Edits to a minibinder against an SMP-30/gluconolactonase/LRE domain-containing protein

The starting design was a 72-residue minibinder modelled against an SMP-30/gluconolactonase/LRE domain-containing protein from Burkholderiales. All structures and effects were obtained by computation, not by experiment.

Target sequence: MADGVTVSNGLGWSPDGRTMYWTDTTSHTIHALDMDAHDGSVSRRRVFASFPLKQAGQPLEGYGGRPDGAAVDVEGCYWVAMFEGQRVLRLSPAGEVLREIRLPVRCPTMPCFGGADLKTLYITTAREKRPAEELAAQPLAGCVLALEVDVPGLPAQFALG

Starting design: GSVKLEASPEQWALVFGHPELKHRLAMLLIRRFDERDAEIGDPDAVELTEEDAREISRELRAAVEAFKRRNQ

Here is the predicted structure of the unmutated complex.
């Protein structure tokens, strides 16, 4: 659907609703802030994680990508697609990389938890404006990838507040 | 820095209980932080103003009331 005028890449909430995450894809930065649902306080806006920018002329092999879409799991870990980095990362609440999943597609856009137990990680991918030789080498570009994970995602209905 | 957004306890329960309203809150916050980022340039130094908090609060409360009308 057409939600959000400025598509806020990487919007997510911790399970207790006290942390809000979002990404600035261009600056390769994921931000966080603290929210108190009872008194409306907003505080501690901070850099949650940041990643190296692509330098002019840098080959894609050495480029880790830029943060795009994301989802949060029940342990409060933040899963983020690294666009043009051929990977999805699982980040701890402190912003540390706990897991790196290499993909057969250069441009993942968003992870999403599904399946009856929320342990299937779906990853959307992009093919638009990709070089022809990349698309030839990566025939799954544009497909939705799926893999099983050990930690379920958050249910869509309610974050505990 | 810290700011306080103003809404009743009932309104907060609706916001955090419904994804549409929670998303609206997020967009209001992100928009204002983006505007402050453009002015300051140090992401760890960016803070919302009291005027930002008042404007976000007004827009959020209006969104809550519109939500209630649609879900009557």
């Amino acid at each position: 659907m057409a939600d959000g005028v400025t598509v806020s890449n990487g919007l997510g909430w911790s399970p207790d609703g006290r942390t809000m995450y979002w990404t600035d894809t261009t600056s390769h930065t994921i931000h966080a802030l603290d929210m108190d649902a009872h008194d409306g306080s907003v505080s501690r806006r901070r850099v949650f994680a940041s990643f190296p920018l692509k330098q002019a002329g840098q080959p894609l092999e050495g480029y880790g990508g830029r943060p795009d879409g994301a989802a949060v799991d029940v342990e409060g870990c933040y899963w983020v697609a690294m666009f043009e980095g051929q990977r999805v990362l699982r980040l701890s609440p402190a912003g540390e990389v706990l897991r790196e999943i290499r993909l057969p597609v250069r441009c993942p856009t968003m992870p999403c938890f599904g399946g009856a137990d929320l342990k299937t990680l779906y990853i959307t991918t992009a093919r638009e404006k990709r070089p022809a030789e990349e698309l030839a080498a990566q025939p799954l570009a544009g497909c939705v990838l799926a893999l099983e994970v050990d930690v379920p995602g958050l249910p869509a209905q309610f974050a505990l507040g | 820095g810290s700011v306080k957004l103003e809404a009743s306890p009932e309104q907060w329960a609706l916001v955090f209980g419904h994804p549409e309203l929670k998303h609206r809150l997020a967009m209001l916050l992100i928009r204002r932080f983006d505007e402050r980022d453009a002015e300051i340039g140090d992401p760890d130094a960016v803070e919302l103003t009291e005027e930002d908090a008042r404007e976000i609060s007004r827009e959020l409360r209006a969104a809550v009331e519109a939500f209630k009308r649609r879900n009557q």

The binder's first strand paired with a target strand through backbone hydrogen bonds, from V3 to target V42 and from L5 to target G40. Its first helix set W12 and F16 against the target, while its second covered a largely hydrophobic patch including target L11, W13, M20, W22, L33 and M35. Binder D37 formed a salt bridge with target R45, and the following loop reached target R45 and V47.

The first variant carried G1Q, at the binder's N-terminus, where glycine only grazed target V42, S43 and R44. It was predicted to bind about as well as the starting design and was not retained. Glutamine brushed the same residues, suggesting that its amide found no useful partner.

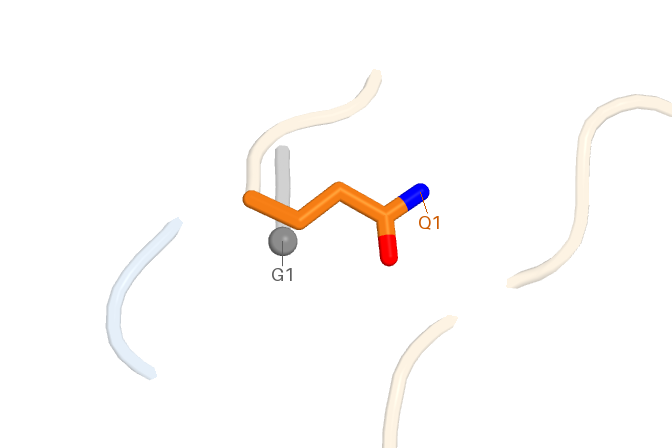
Close-up of G1Q, with no target residue near enough to draw; in close-ups the old side chain is gray, the new one orange and target residues blue. Dashes in these pictures mark polar contacts in a single prediction; the description keeps to bonds found in a majority of the models.

K22V replaced a lysine in the second helix that lay against target W13. The edit rendered the binder less potent in the prediction and was discarded. Valine still touched W13, but binder F16 lost target M35, and new contacts from binder L29 and P43 did not compensate. A short, β-branched side chain may have suited this helical site less than a long, flexible one.

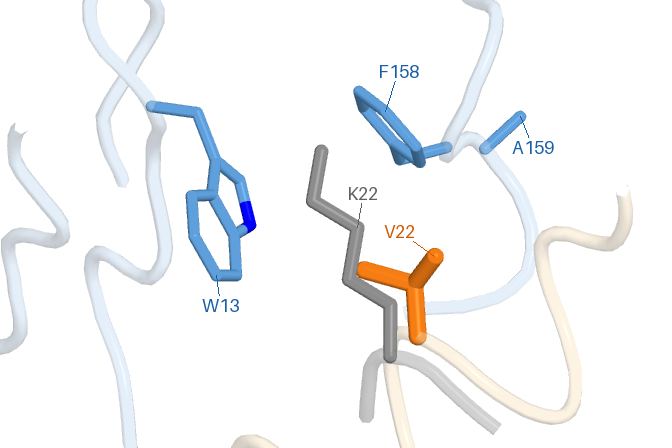
K22V with target W13, F158 and A159.

A26V+M27L+P43D altered two second-helix residues and one in the loop. A26 had rested on target L11 and M20, M27 on target S8, and P43 on target V47. The complex was predicted to form far less readily, and the edits were dropped. V26 added a contact with target W13, but L27 and D43 scarcely reached the target, and binder D44 lost its hydrogen bond to target V47. Extra bulk at position 26 may have displaced the helix, although no edit was isolated.

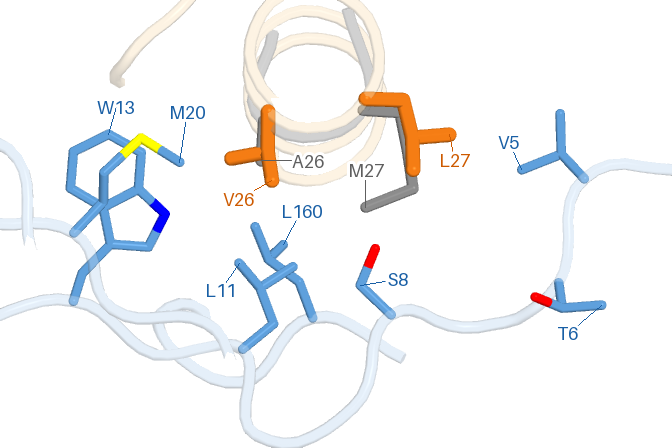
A26V and M27L among target residues including S8, L11, W13 and M20.

In K4E+F33M+V46L, the original K4 lay against target D39, F33 in the second helix against target W22, L33, V42 and R45, and V46 in the loop against target R45. This variant was computed to bind worse and was set aside. E4 put a negative charge near that of D39, M33 lost V42, and L46 only skimmed R45. Charge repulsion and poorer packing were both plausible causes.

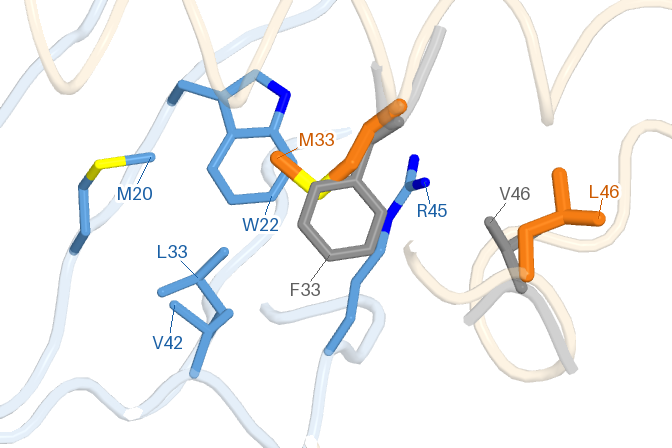
F33M and V46L with target M20, W22, L33, V42 and R45.

W12Y+L29A+V46I changed the first-helix residue covering target G40, the second-helix residue covering target M20 and V42, and the loop residue beside target R45. Next to the best design so far, the variant was predicted to bind far worse and was rejected. It could not be placed reliably on the target, so its contacts were unknown. Shrinking L29 may have left a hydrophobic cavity, but the other edits could also have contributed.

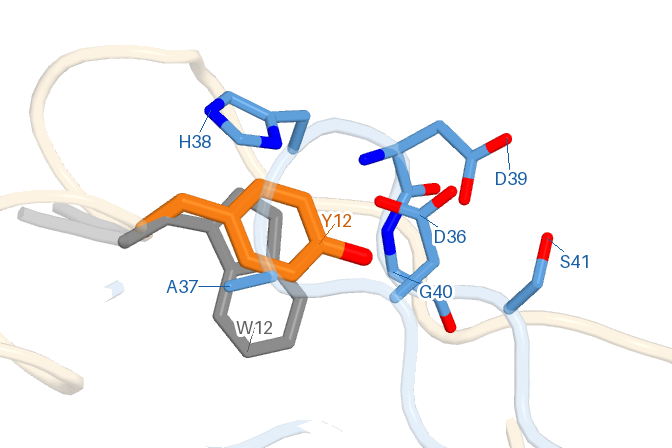
W12Y laid onto the earlier design's pose, near target D36 to S41.

L5Y+P19A+I30V touched both the strand and the second helix. L5 had bonded to the backbone of target G40 and rested on target V42, P19 had grazed target Q157, and I30 had covered target M20 and W22. The edits rendered the binder far less potent in the model, with no dependable pose, and were not kept. Tyrosine may have crowded the strand pairing, or valine underfilled the hydrophobic patch.

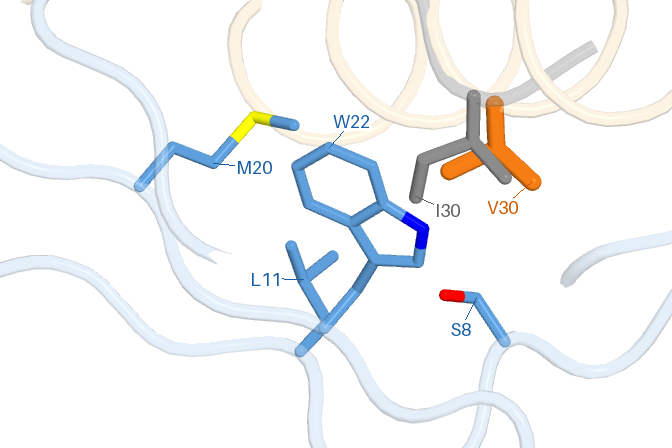
I30V laid onto the earlier design's pose, with target S8, L11, M20 and W22.

G1P returned to the terminal glycine at the fringe of target V42, S43 and R44. The complex was predicted to form about as readily, so glycine stayed. Proline made the same marginal contacts, and binder W12 gained target M35 without clear benefit. As with glutamine, the position appeared too peripheral to matter.

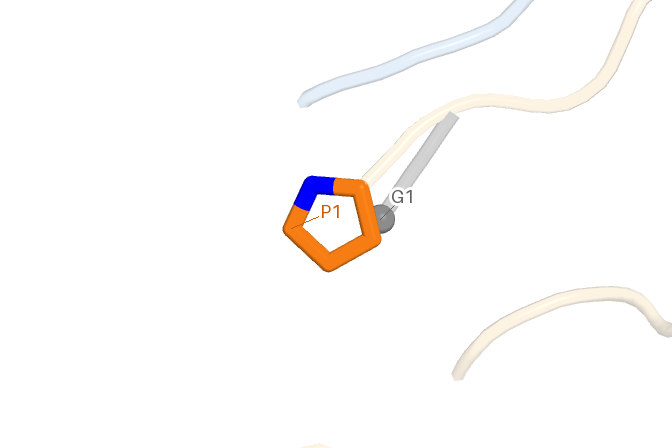
G1P, with no target residue near enough to draw.

G17I replaced a first-helix glycine that had no persistent contact with the target. The variant was a predicted loss in binding and was dropped. Isoleucine made no lasting contact either, while elsewhere binder L29 exchanged target V42 for L33 and the loop shifted from target V47 toward R44 and R45. These distant changes did not clearly explain the result; glycine may have allowed a backbone turn that isoleucine resisted.

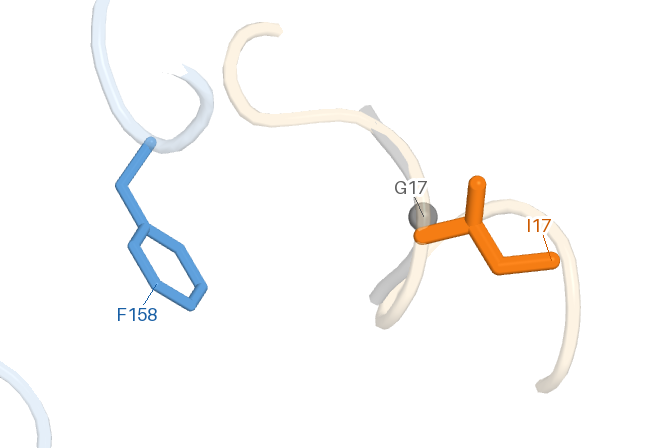
G17I with target F158.

L5K+K22S+F33H put polar residues where L5 had met target G40 and V42, K22 target W13, and F33 the cluster around target W22 and L33. Relative to the best design so far, predicted binding was far worse, and the variant was discarded. No trustworthy pose emerged. Losing nonpolar surface along the interface probably contributed, although the individual effects could not be separated.

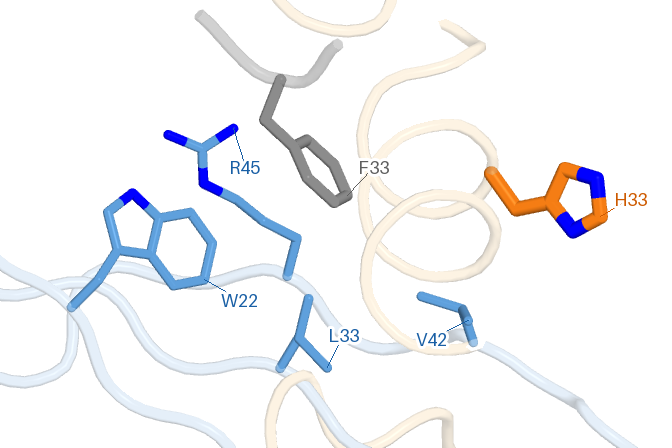
F33H laid onto the earlier design's pose, with target W22, L33, V42 and R45.

K22Q+A26G+A45L changed the lysine on target W13, the alanine on target L11 and M20, and a loop alanine without a steady partner. The edits rendered the binder more potent in the prediction, and all three were carried forward. Q22 kept the packing on W13 and added a hydrogen bond to its backbone, G26 touched the target only lightly, and L45 made no consistent contact. Binder W12, F16 and E20 gained target M35, G17 and L160, respectively, while I30 lost target M20 and the loop released target V47. The new hydrogen bond and the room left by glycine may have seated the helices better, but no single edit could be credited.

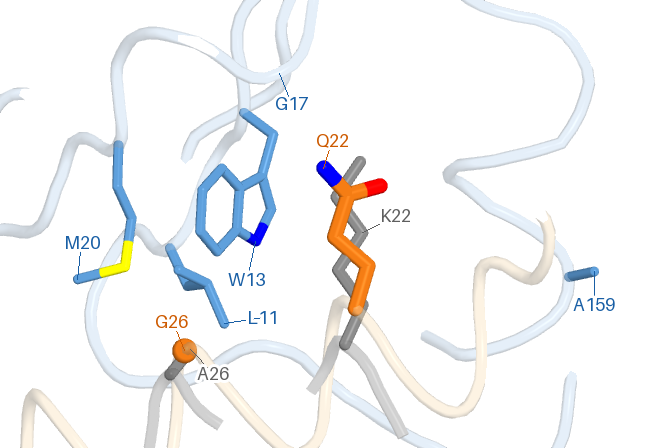
A26G and K22Q with target L11, W13, G17, M20 and A159.

F33L was tested on this new background, where the phenylalanine lay against target W22, L33 and R45. The complex was predicted to form less readily, and the edit was not adopted. The leucine retained W22 and R45 but no longer reached target L33, and binder L25 lost target M35. A smaller aliphatic side chain apparently filled the site less well than the flat ring.

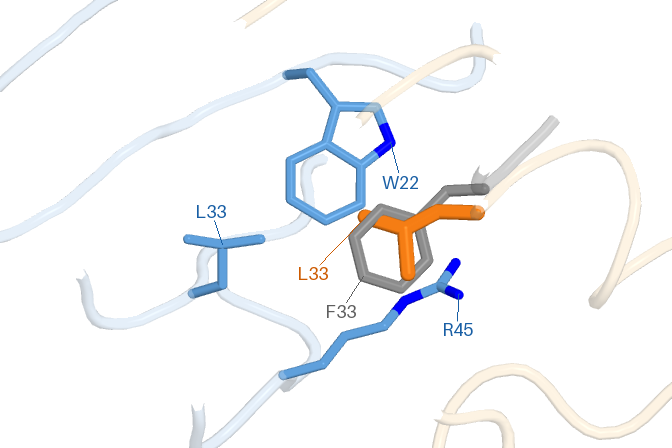
Binder edit F33L with target W22, L33 and R45.

In K4L+Q22I+L25Y, the outgoing K4 only skirted target D39, G40 and S41, Q22 was hydrogen-bonded to target W13, and L25 in the second helix lay on target W13 and M35. The variant was computed to bind far worse, lacked a credible pose and was dropped. Isoleucine could not supply glutamine's side-chain hydrogen bonding, and tyrosine may have been too large for the space at position 25.

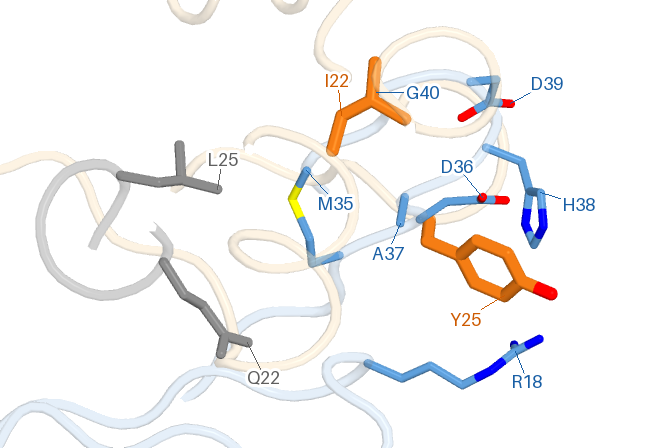
L25Y and Q22I laid onto the earlier design's pose, near target R18 and M35 to G40.

F33W enlarged the ring that met target W22, L33 and R45. Next to the best design so far, the variant was predicted to bind worse, so phenylalanine remained. Tryptophan kept the same partners, and binder I30 regained target M20 while E20 lost target L160. The contacts offered no clear explanation, but with leucine also disfavored, the site seemed sensitive to shape as well as size.

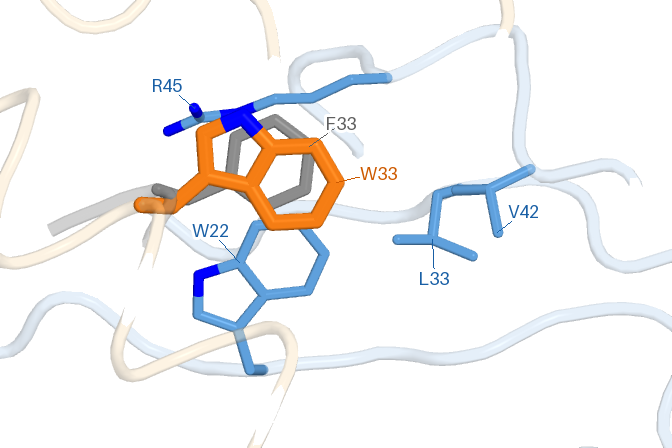
F33W with target W22, L33, V42 and R45.

V46A shortened a loop valine that by now only grazed target R45. The edit rendered the binder more potent in the model and was carried forward. A46 formed a backbone hydrogen bond with R45, and neighboring binder L45 settled onto target R45 and R46, although binder E20 lost target L160. Removing the branched side chain probably let the loop approach more closely, consistent with the absence of a gain in variants bearing leucine or isoleucine here.

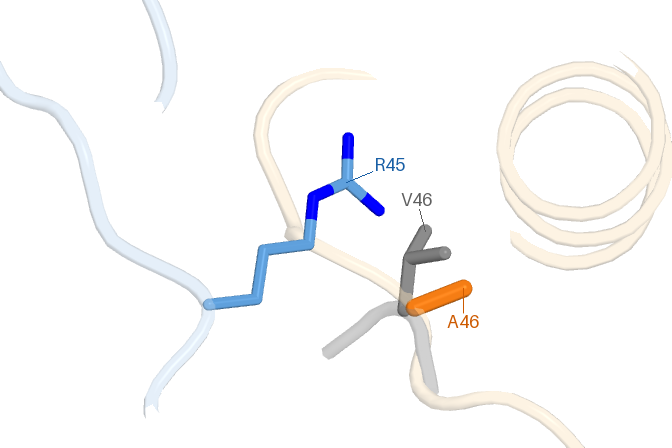
V46A with target R45.

V3E+P19S+L45I altered the strand residue bonded to target V42, the proline against target Q157, and the loop leucine on target R45 and R46. The complex was predicted to form far less readily, and the edits were rejected. The binder shifted on the target: E3 kept its backbone bond, but S19 merely brushed target F158 and I45 had no stable contact. Lost packing at positions 19 and 45 could have been either a cause or a consequence of the shift.

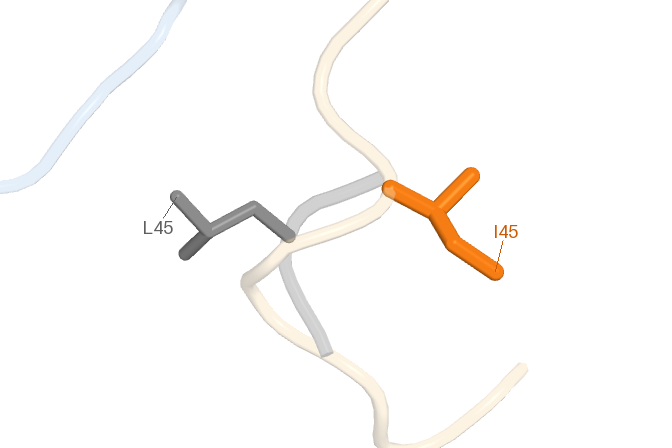
L45I with the old binder laid onto the new pose and no target residue near enough to draw.

G26I+F33M+L45R replaced the glycine facing target L11, W13 and M20, the phenylalanine on target W22, L33 and R45, and the leucine on target R45 and R46. The variant was a large predicted loss, had no reliable pose and was discarded. Isoleucine may have crowded the helix, methionine removed the aromatic ring, and the new arginine could have been repelled by the target's arginines; their shares were unresolved.

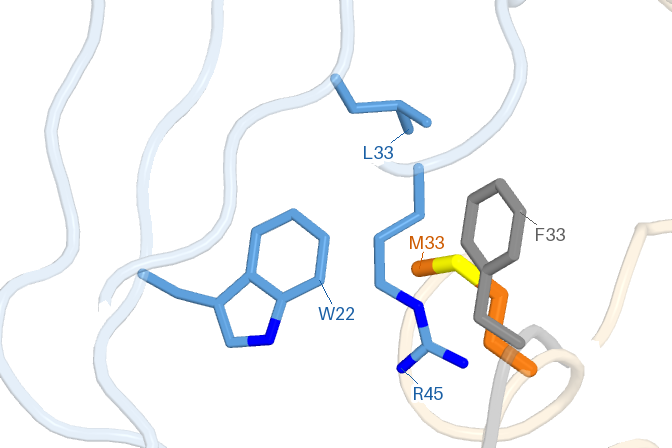
F33M with target W22, L33 and R45.

The best design overall carried K22Q+A26G+A45L+V46A. It was predicted to bind far better than the starting design, with a confidently modelled interface.

Final design: GSVKLEASPEQWALVFGHPELQHRLGMLLIRRFDERDAEIGDPDLAELTEEDAREISRELRAAVEAFKRRNQ

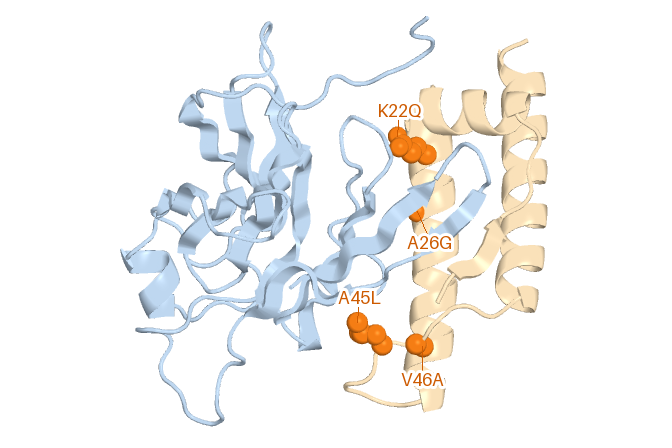
The whole final complex, with the target pale blue, the binder pale orange and side chains that differ from the start as orange spheres.

For this target, the predictions favored a binder strand paired through V3 and L5 with target V42 and G40, beside a hydrophobic face built from binder W12, F16, L25, L29 and I30. Phenylalanine at binder position 33, against target W22, L33 and R45, outperformed both leucine and tryptophan. In the loop, alanine at 46 allowed a backbone bond to target R45 and let binder L45 lie on target R45 and R46, while binder D37 kept its untested salt bridge. Glutamine at 22, bonding to target W13, and glycine at 26 were favored as part of a combined change, and position 1 tolerated both replacements.

The predictions argued against valine at binder position 22 and isoleucine at 17. More tentatively, because these were tested only in combination, they disfavored branched bulk at 26, smaller or more polar residues in the hydrophobic face, and like charges near target D39, R45 or R46.